The target was the bacterial S23 ribosomal protein.

Target sequence: MRSHRQLTVWQRAIELAFAIYDLTKHFPPDEHFGLTSQLRRAAVSIPSNIAEGQSRDTRGEFRHFLGISRGSLAELQTQLVLAKGLHLGDPTAIDNCESLATEVTLMLIALQNSLPKQ

Starting minibinder sequence: MSAAEQREEAREIREDAKEALADVEDASEEELDELMDDRAEIRERQRDLKEARGEFVFPSGPIDTEGVSKEEKIELLSTFRDYLSSALERMANE

In silico complex, binder last:
């Protein structure tokens, strides 16, 4: 039985999600339904789709769900640019999230490249 | 490890990253692979520090960079350096 919990990329995506929740807990209440919600949704989606892809029957399906995770990462990275430009949250925490997001992106690219295209 | 030792180790990690990754944008492909290894060592030191503070950390695992472009490696290394440089600067102002 395979476990997504043993995938390094999944572990890093969980760390990114923790960092996003830590960052956004300091956002002003006005963002509760704005960037706070959007960042958290994107952050949760990334490891969720990695796990979903790992659970599927084929490497082609796995590759597909990794693509969905990459889309959520691009969304999250855009939202971090917005948070930084709007001076939301601790700027050092934003930089941490950007570094983790770049790491997960690189790992997803490498993992997808190791899988056959269908 | 005491709180003072943890703070000093955090400073050293950040200083080492700033020094090691200062010119990543100018690095050759071969130098980038060496810098990727340097980053991995720095990340492990960060992980060890988190464990010393009693924080939960996932086990370390290898990172496969096969098929990753030079530009993607530069982005990873530069964002990592910039984060740790920002953290070092903040630490100096505390």
């Amino acid at each position: 039985m395979r476990s997504h919990r043993q995938l390094t990329v999944w572990q890093r995506a969980i760390e990114l999600a923790f960092a996003i929740y830590d960052l956004t807990k300091h956002f002003p209440p006005d963002e509760h339904f704005g960037l706070t919600s959007q960042l958290r949704r994107a952050a949760v989606s990334i490891p969720s789709n990695i796990a979903e892809g790992q659970s599927r029957d084929t490497r082609g399906e796995f590759r597909h769900f990794l693509g969905i995770s990459r889309g959520s990462l691009a969304e999250l990275q855009t939202q971090l640019v917005l948070a930084k430009g709007l001076h939301l949250g601790d700027p050092t925490a934003i930089d941490n999230c950007e570094s983790l997001a770049t790491e997960v992106t690189l790992m997803l690219i490498a993992l997808q490249n190791s899988l056959p295209k269908q | 490890m005491s709180a003072a030792e943890q703070r000093e180790e955090a400073r050293e990690i950040r200083e080492d990253a700033k020094e090691a990754l200062a010119d990543v944008e100018d690095a050759s492909e071969e130098e980038l692979d060496e810098l990727m290894d340097d980053r991995a060592e720095i990340r492990e030191r960060q992980r060890d520090l988190k464990e010393a503070r009693g924080e939960f950390v996932f086990p370390s695992g290898p990172i496969d960079t096969e098929g990753v472009s030079k530009e993607e490696k530069i982005e990873l290394l530069s964002t990592f350096r910039d984060y740790l440089s920002s953290a070092l600067e903040r630490m100096a102002n505390e």

All structures and changes in binding described here were predicted by computation, and none was measured.

Modeling suggested that, upon R90L, the binder lost much of its affinity for the target. In the starting design, which served as the baseline, R90 of binder helix 3 formed a salt bridge with target loop residue D90. Leucine cannot pair with a carboxylate, and the candidate could not be placed on the target with confidence.

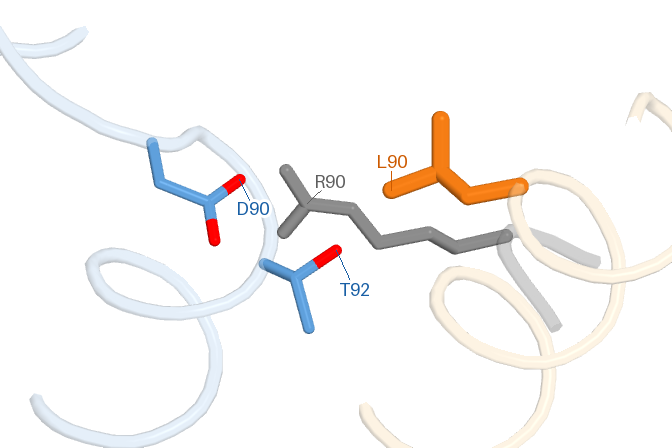
R90L near target D90 and T92, with the old side chain in gray, the new one in orange and target residues in blue. Only one of the repeated predictions is pictured each time, with dashes for its possible hydrogen bonds; the text follows the consensus of the predictions, so the two can differ.

R90E also seemed, in the prediction, to hurt binding severely. Glutamate replaced the positive partner of target D90 with a like charge. No reliable pose emerged, so repulsion remained an inference, and loss of the salt bridge alone might have sufficed.

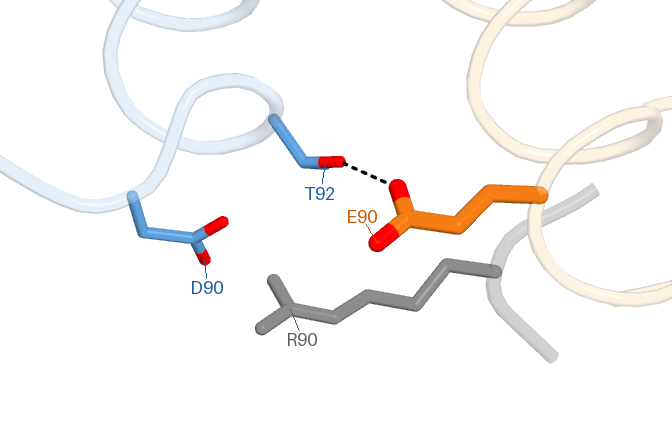
R90E near target D90 and T92.

With F58P in place, the modeled binder plausibly bound the target far worse. F58, in a binder loop, had packed against W10, Q11, I14 and E15 on a target helix. Proline offers much less surface and constrains the backbone, and the resulting complex was too uncertain to interpret.

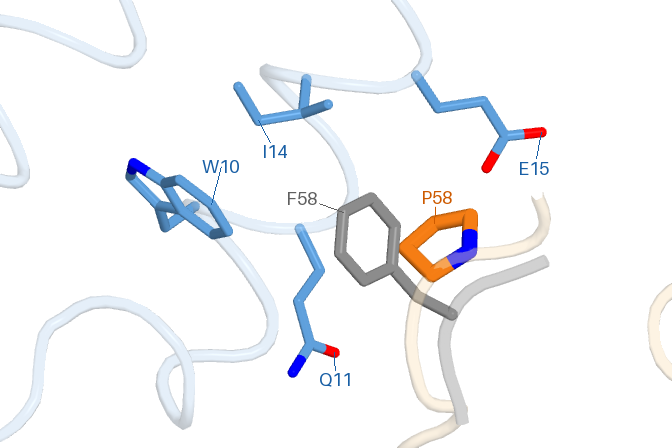
F58P beside target W10, Q11, I14 and E15.

In a word, the prediction for F58Y was worse. Tyrosine kept the ring that had rested against target W10 and I14, adding only a hydroxyl, yet no dependable pose was found. This partly nonpolar patch appeared to suit phenylalanine quite specifically.

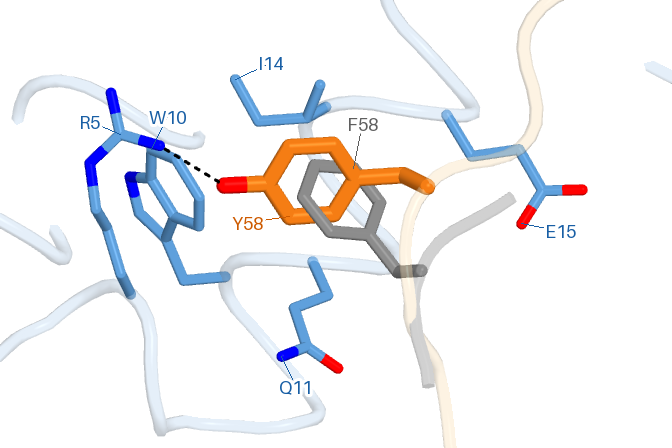
F58Y among target R5, W10, Q11, I14 and E15.

Upon G61H, modeling indicated that the binder retained about the same affinity. The loop glycine had only grazed target T8 and R12, whereas histidine packed against T8. Elsewhere, binder S86 lost its hydrogen bond to target D95, possibly offsetting the added contact. The mutation was not kept.

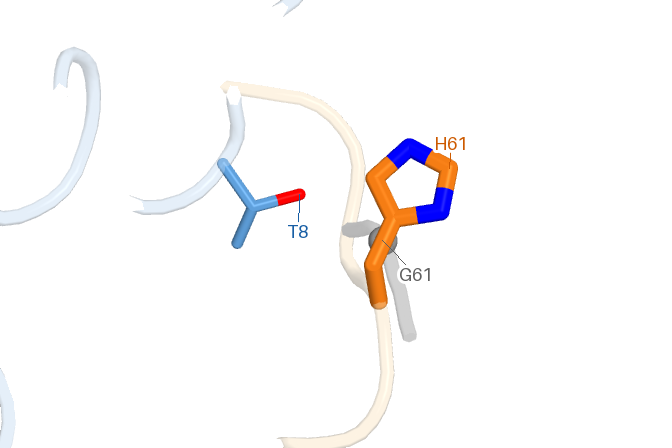
G61H beside target T8.

F80Y appeared to weaken predicted binding sharply. F80, in binder helix 3, had made only marginal contact with target S99, and the tyrosine variant had no well-defined pose. So little contact could not explain the loss, which may have reflected disturbed packing within the binder.

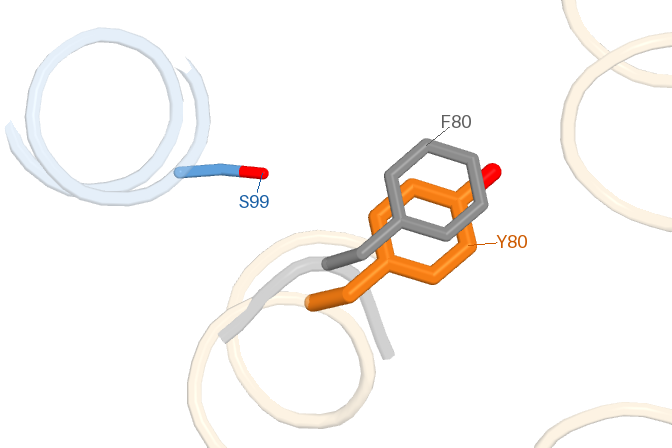
F80Y near target S99.

A binder carrying R90W was expected to bind less well, and its placement was uncertain. The penalty was smaller than with leucine or glutamate, but the large aromatic side chain likewise could not form the salt bridge to target D90. All three results pointed to a need for positive charge there.

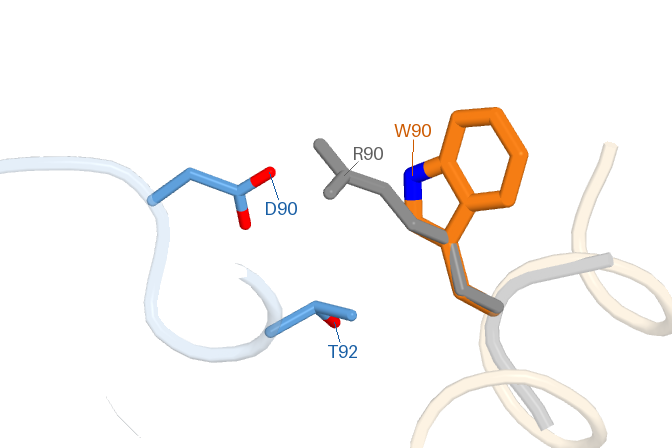
R90W near target D90 and T92.

The computed outcome of D82N was, in short, better. This helix 3 position lay at the edge of contact with target D95 both before and after the mutation, while binder T79 gained a hydrogen bond to target T102. Exchanging a carboxylate for a neutral amide of similar size probably eased repulsion from an acidic stretch of the target. The D82N design became the baseline.

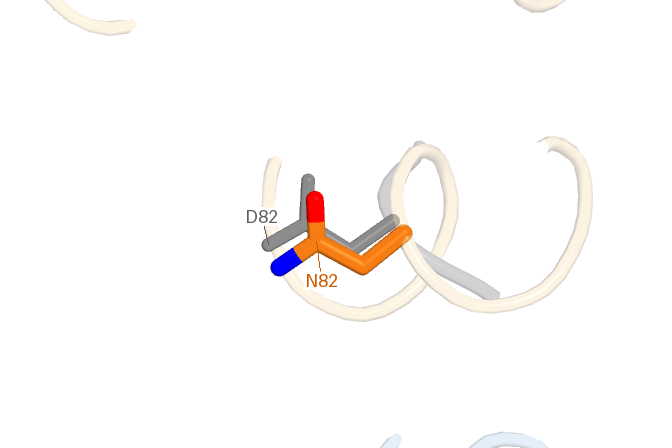
D82N, with no target residue close enough to be drawn.

Modeling suggested that F80N cost the binder much of its affinity. A small polar side chain replaced the ring that had brushed target S99, and no trustworthy pose remained. As with tyrosine, a disturbance to the binder's own packing seemed more likely than the loss of a target contact.

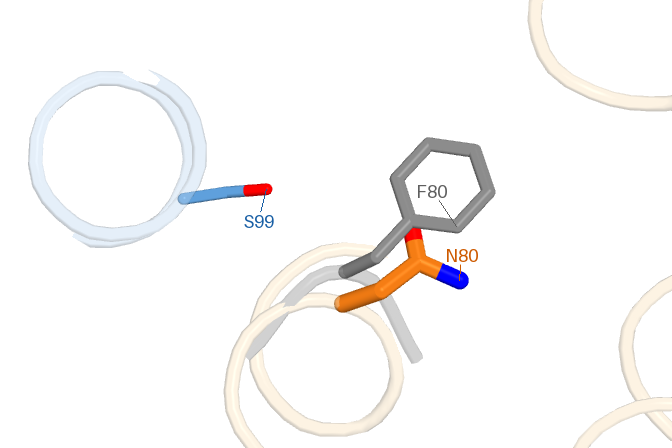
F80N near target S99.

Y83K seemed to do great harm to predicted binding. Y83 of binder helix 3 had lain against target T92, D95 and N96. Although lysine might in principle pair with D95, the candidate could not be positioned reliably, suggesting that the broad ring mattered more here than a complementary charge.

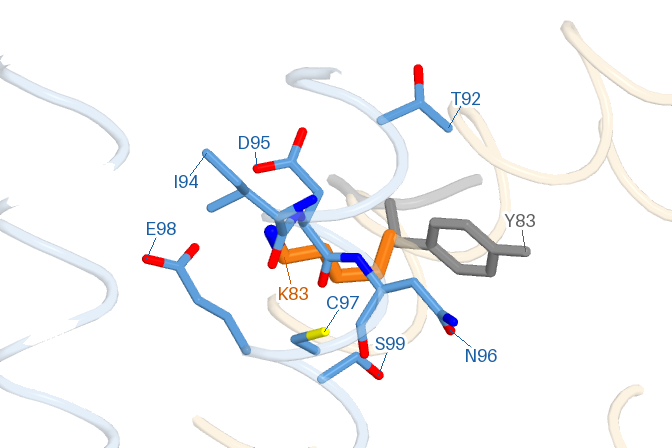
Y83K laid onto the earlier design's pose, with target residues including T92, D95, N96 and S99.

With F58R, the binder plausibly bound worse, according to the model. Arginine packed against target E15 and F18, giving up the contacts with W10, Q11 and I14. Binder R90 gained packing and a hydrogen bond with target T92, but binder R39 stopped packing against target E103, and the bonds from binder R43 and S86 to target E15 and D95, respectively, were lost. A charged side chain seemed a poor substitute for the ring.

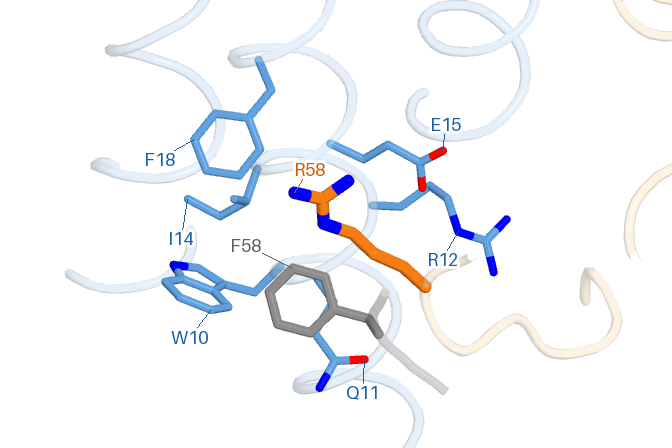
F58R among target W10, Q11, R12, I14, E15 and F18.

The prediction for F58M could likewise be summed up as worse. Methionine preserved packing against target Q11, I14 and E15 but not W10. New contacts, from binder F56 to target F18 and from the binder G61 backbone to target R12, did not compensate. Nonpolar character alone was apparently insufficient without the shape of phenylalanine.

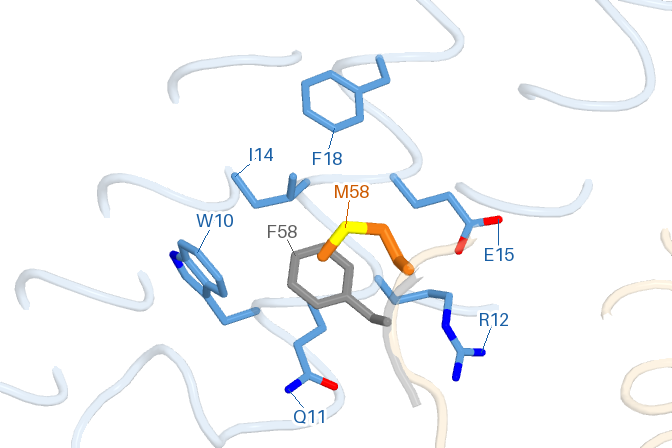
F58M among target W10, Q11, R12, I14, E15 and F18.

Modeling indicated that affinity was largely unchanged upon D64M. Both side chains at this binder loop position packed against target A110, so the more hydrophobic one found no new partner. Binder S86 gained packing against target D95 but lost its hydrogen bond to T92, and binder R43 left both the attraction of target E15 and the like charge of R12. The baseline was retained.

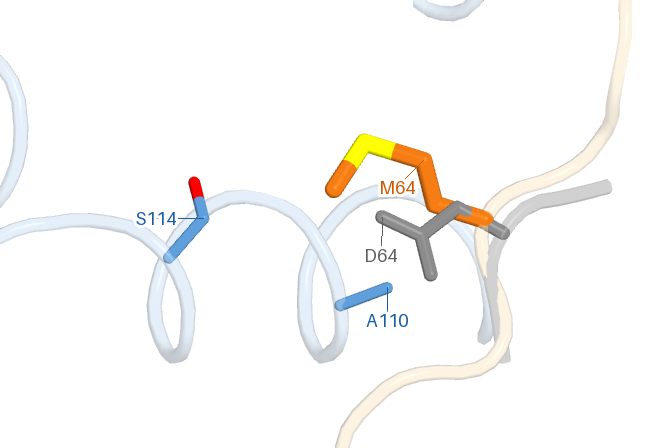
D64M near target A110 and S114.

F80M looked strongly detrimental to predicted binding, and its pose was unresolved. Even a nonpolar side chain thus failed to replace a phenylalanine that scarcely reached target S99. Together with the tyrosine and asparagine results, this suggested that the exact fit of F80 supported the binder's structure.

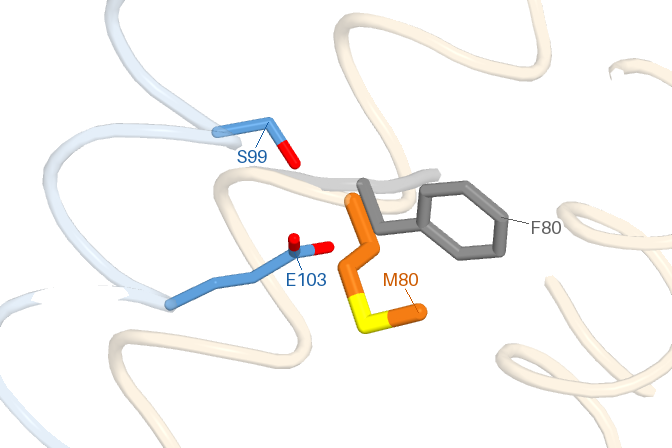
F80M near target S99 and E103.

With P59L in place, the binder was expected to bind less tightly. The loop proline had lightly touched target Q11 and R12, and leucine grazed only Q11. Binder R43 moved away from target R12 and exchanged its salt bridges with E15 and E103 for hydrogen bonds to N96 and S99, while binder S86 gained packing against target D95. Proline may have helped by stiffening the loop next to binder F58.

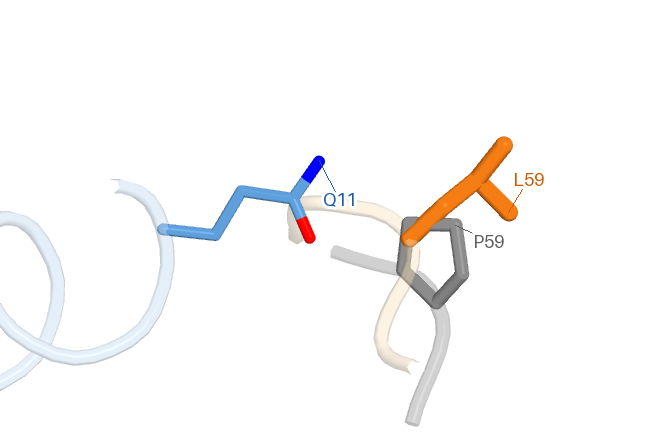
P59L beside target Q11.

In brief, K73F was predicted to be far worse. K73, in binder helix 3, had only skimmed target L106. Phenylalanine might have suited that nonpolar neighbor, but no credible pose was obtained, and the contacts did not explain the loss.

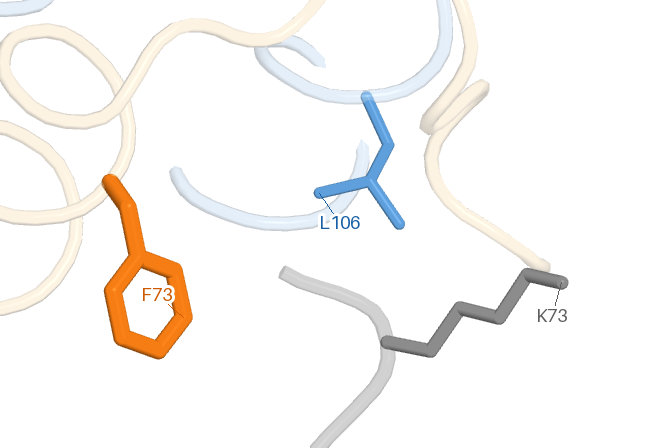
K73F laid onto the earlier design's pose, near target L106.

Modeling suggested that the binder lost affinity upon R39N. R39 of binder helix 2 had packed against target E103 and formed a salt bridge with it, whereas the shorter, neutral asparagine made no persistent target contact. Binder R43 also lost its salt bridge with target E15 and its proximity to R12. Engaging E103 from this position probably required length and positive charge.

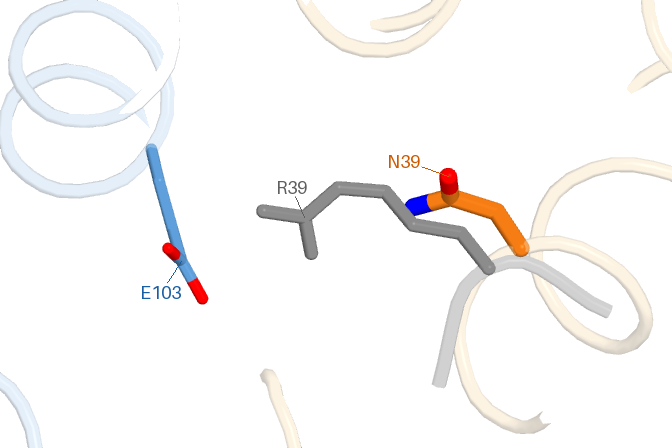
R39N near target E103.

T79S seemed to hurt binding in the model. T79 of binder helix 3 had packed against target S99 and T102 and hydrogen-bonded to T102. Serine kept the hydroxyl but made only glancing contact with target D95, E98, S99 and T102. Binder S86 also traded its hydrogen bond to target T92 for packing against D95. The threonine methyl group presumably filled space and helped orient the hydroxyl.

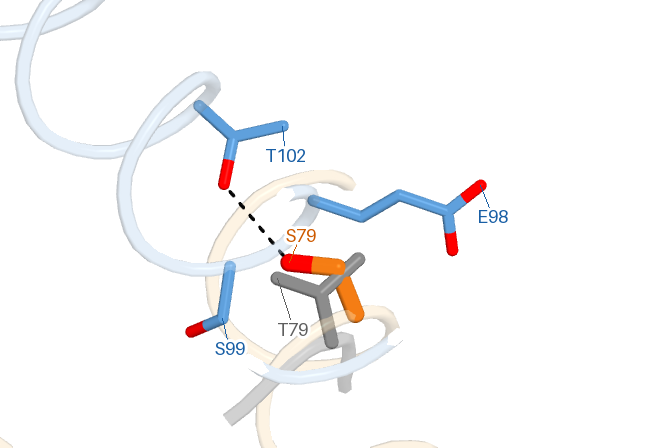
T79S beside target E98, S99 and T102.

With R14F in place, the modeled binder plausibly bound the target far better. Neither side chain at this helix 1 position made lasting contact with the target, so the effect appeared indirect, perhaps arising from altered packing of the binder's helices. Binder R43 left target R12 and its salt bridges with E15 and E103, instead hydrogen-bonding to N96 and packing against L100, and binder S86 gained packing against target D95. A similar shift of R43 had accompanied the predicted loss with P59L, so that shift alone did not explain the gain. The mutation was kept.

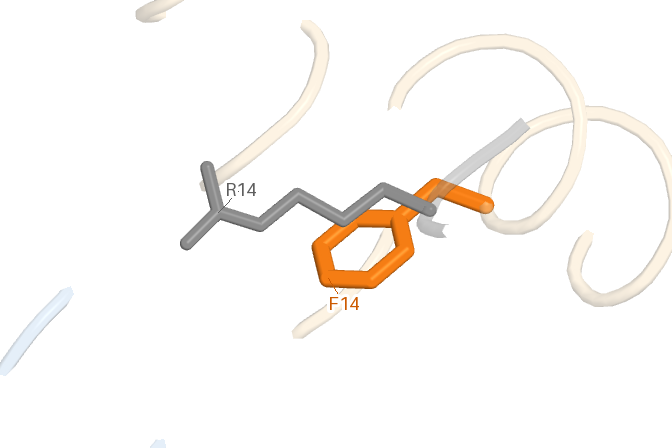
R14F, with no target residue close enough to be drawn.

The best design therefore carried R14F+D82N. It was predicted to bind far better than the starting design, with a confidently modeled interface.

Final sequence: MSAAEQREEAREIFEDAKEALADVEDASEEELDELMDDRAEIRERQRDLKEARGEFVFPSGPIDTEGVSKEEKIELLSTFRNYLSSALERMANE

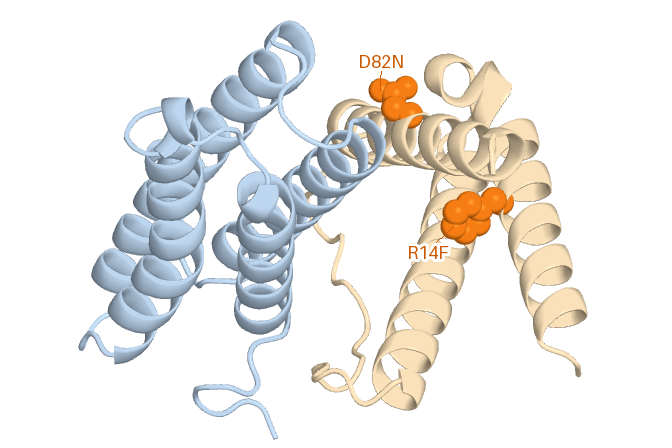
The final complex, with the target in pale blue, the binder in pale orange and the side chains that differ from the start as orange spheres.

On this target, the predictions favored long, positively charged side chains opposite the acidic residues. Binder R90 paired with target D90 and binder R39 with target E103, and every replacement tried at either position lowered predicted binding. In the final model, binder R47 paired with target E15, although near the like charge of R12, while binder R43 engaged target N96, S99 and L100.

The predictions also favored closely fitted packing: phenylalanine at binder position 58 against target W10, Q11 and I14, tyrosine at 83 against target T92, D95 and N96, and threonine at 79 against target E98 and S99. Binder I63, V68 and L76 added nonpolar contacts along the target surface formed by T102, E103, L106, M107 and A110, and binder S86 hydrogen-bonded to target T92 and D95, though these binder positions were not varied.

Among positions with little or no target contact, the predictions favored neutral asparagine at binder position 82, phenylalanine at 14, and retention of binder P59, K73 and F80. Added bulk at binder positions 61 and 64 brought no clear benefit. They argued against removing the charge from binder R39 or R90, placing an acid at 82 near target D95, and assuming that conservative exchanges such as F58Y, F80Y or T79S would be tolerated.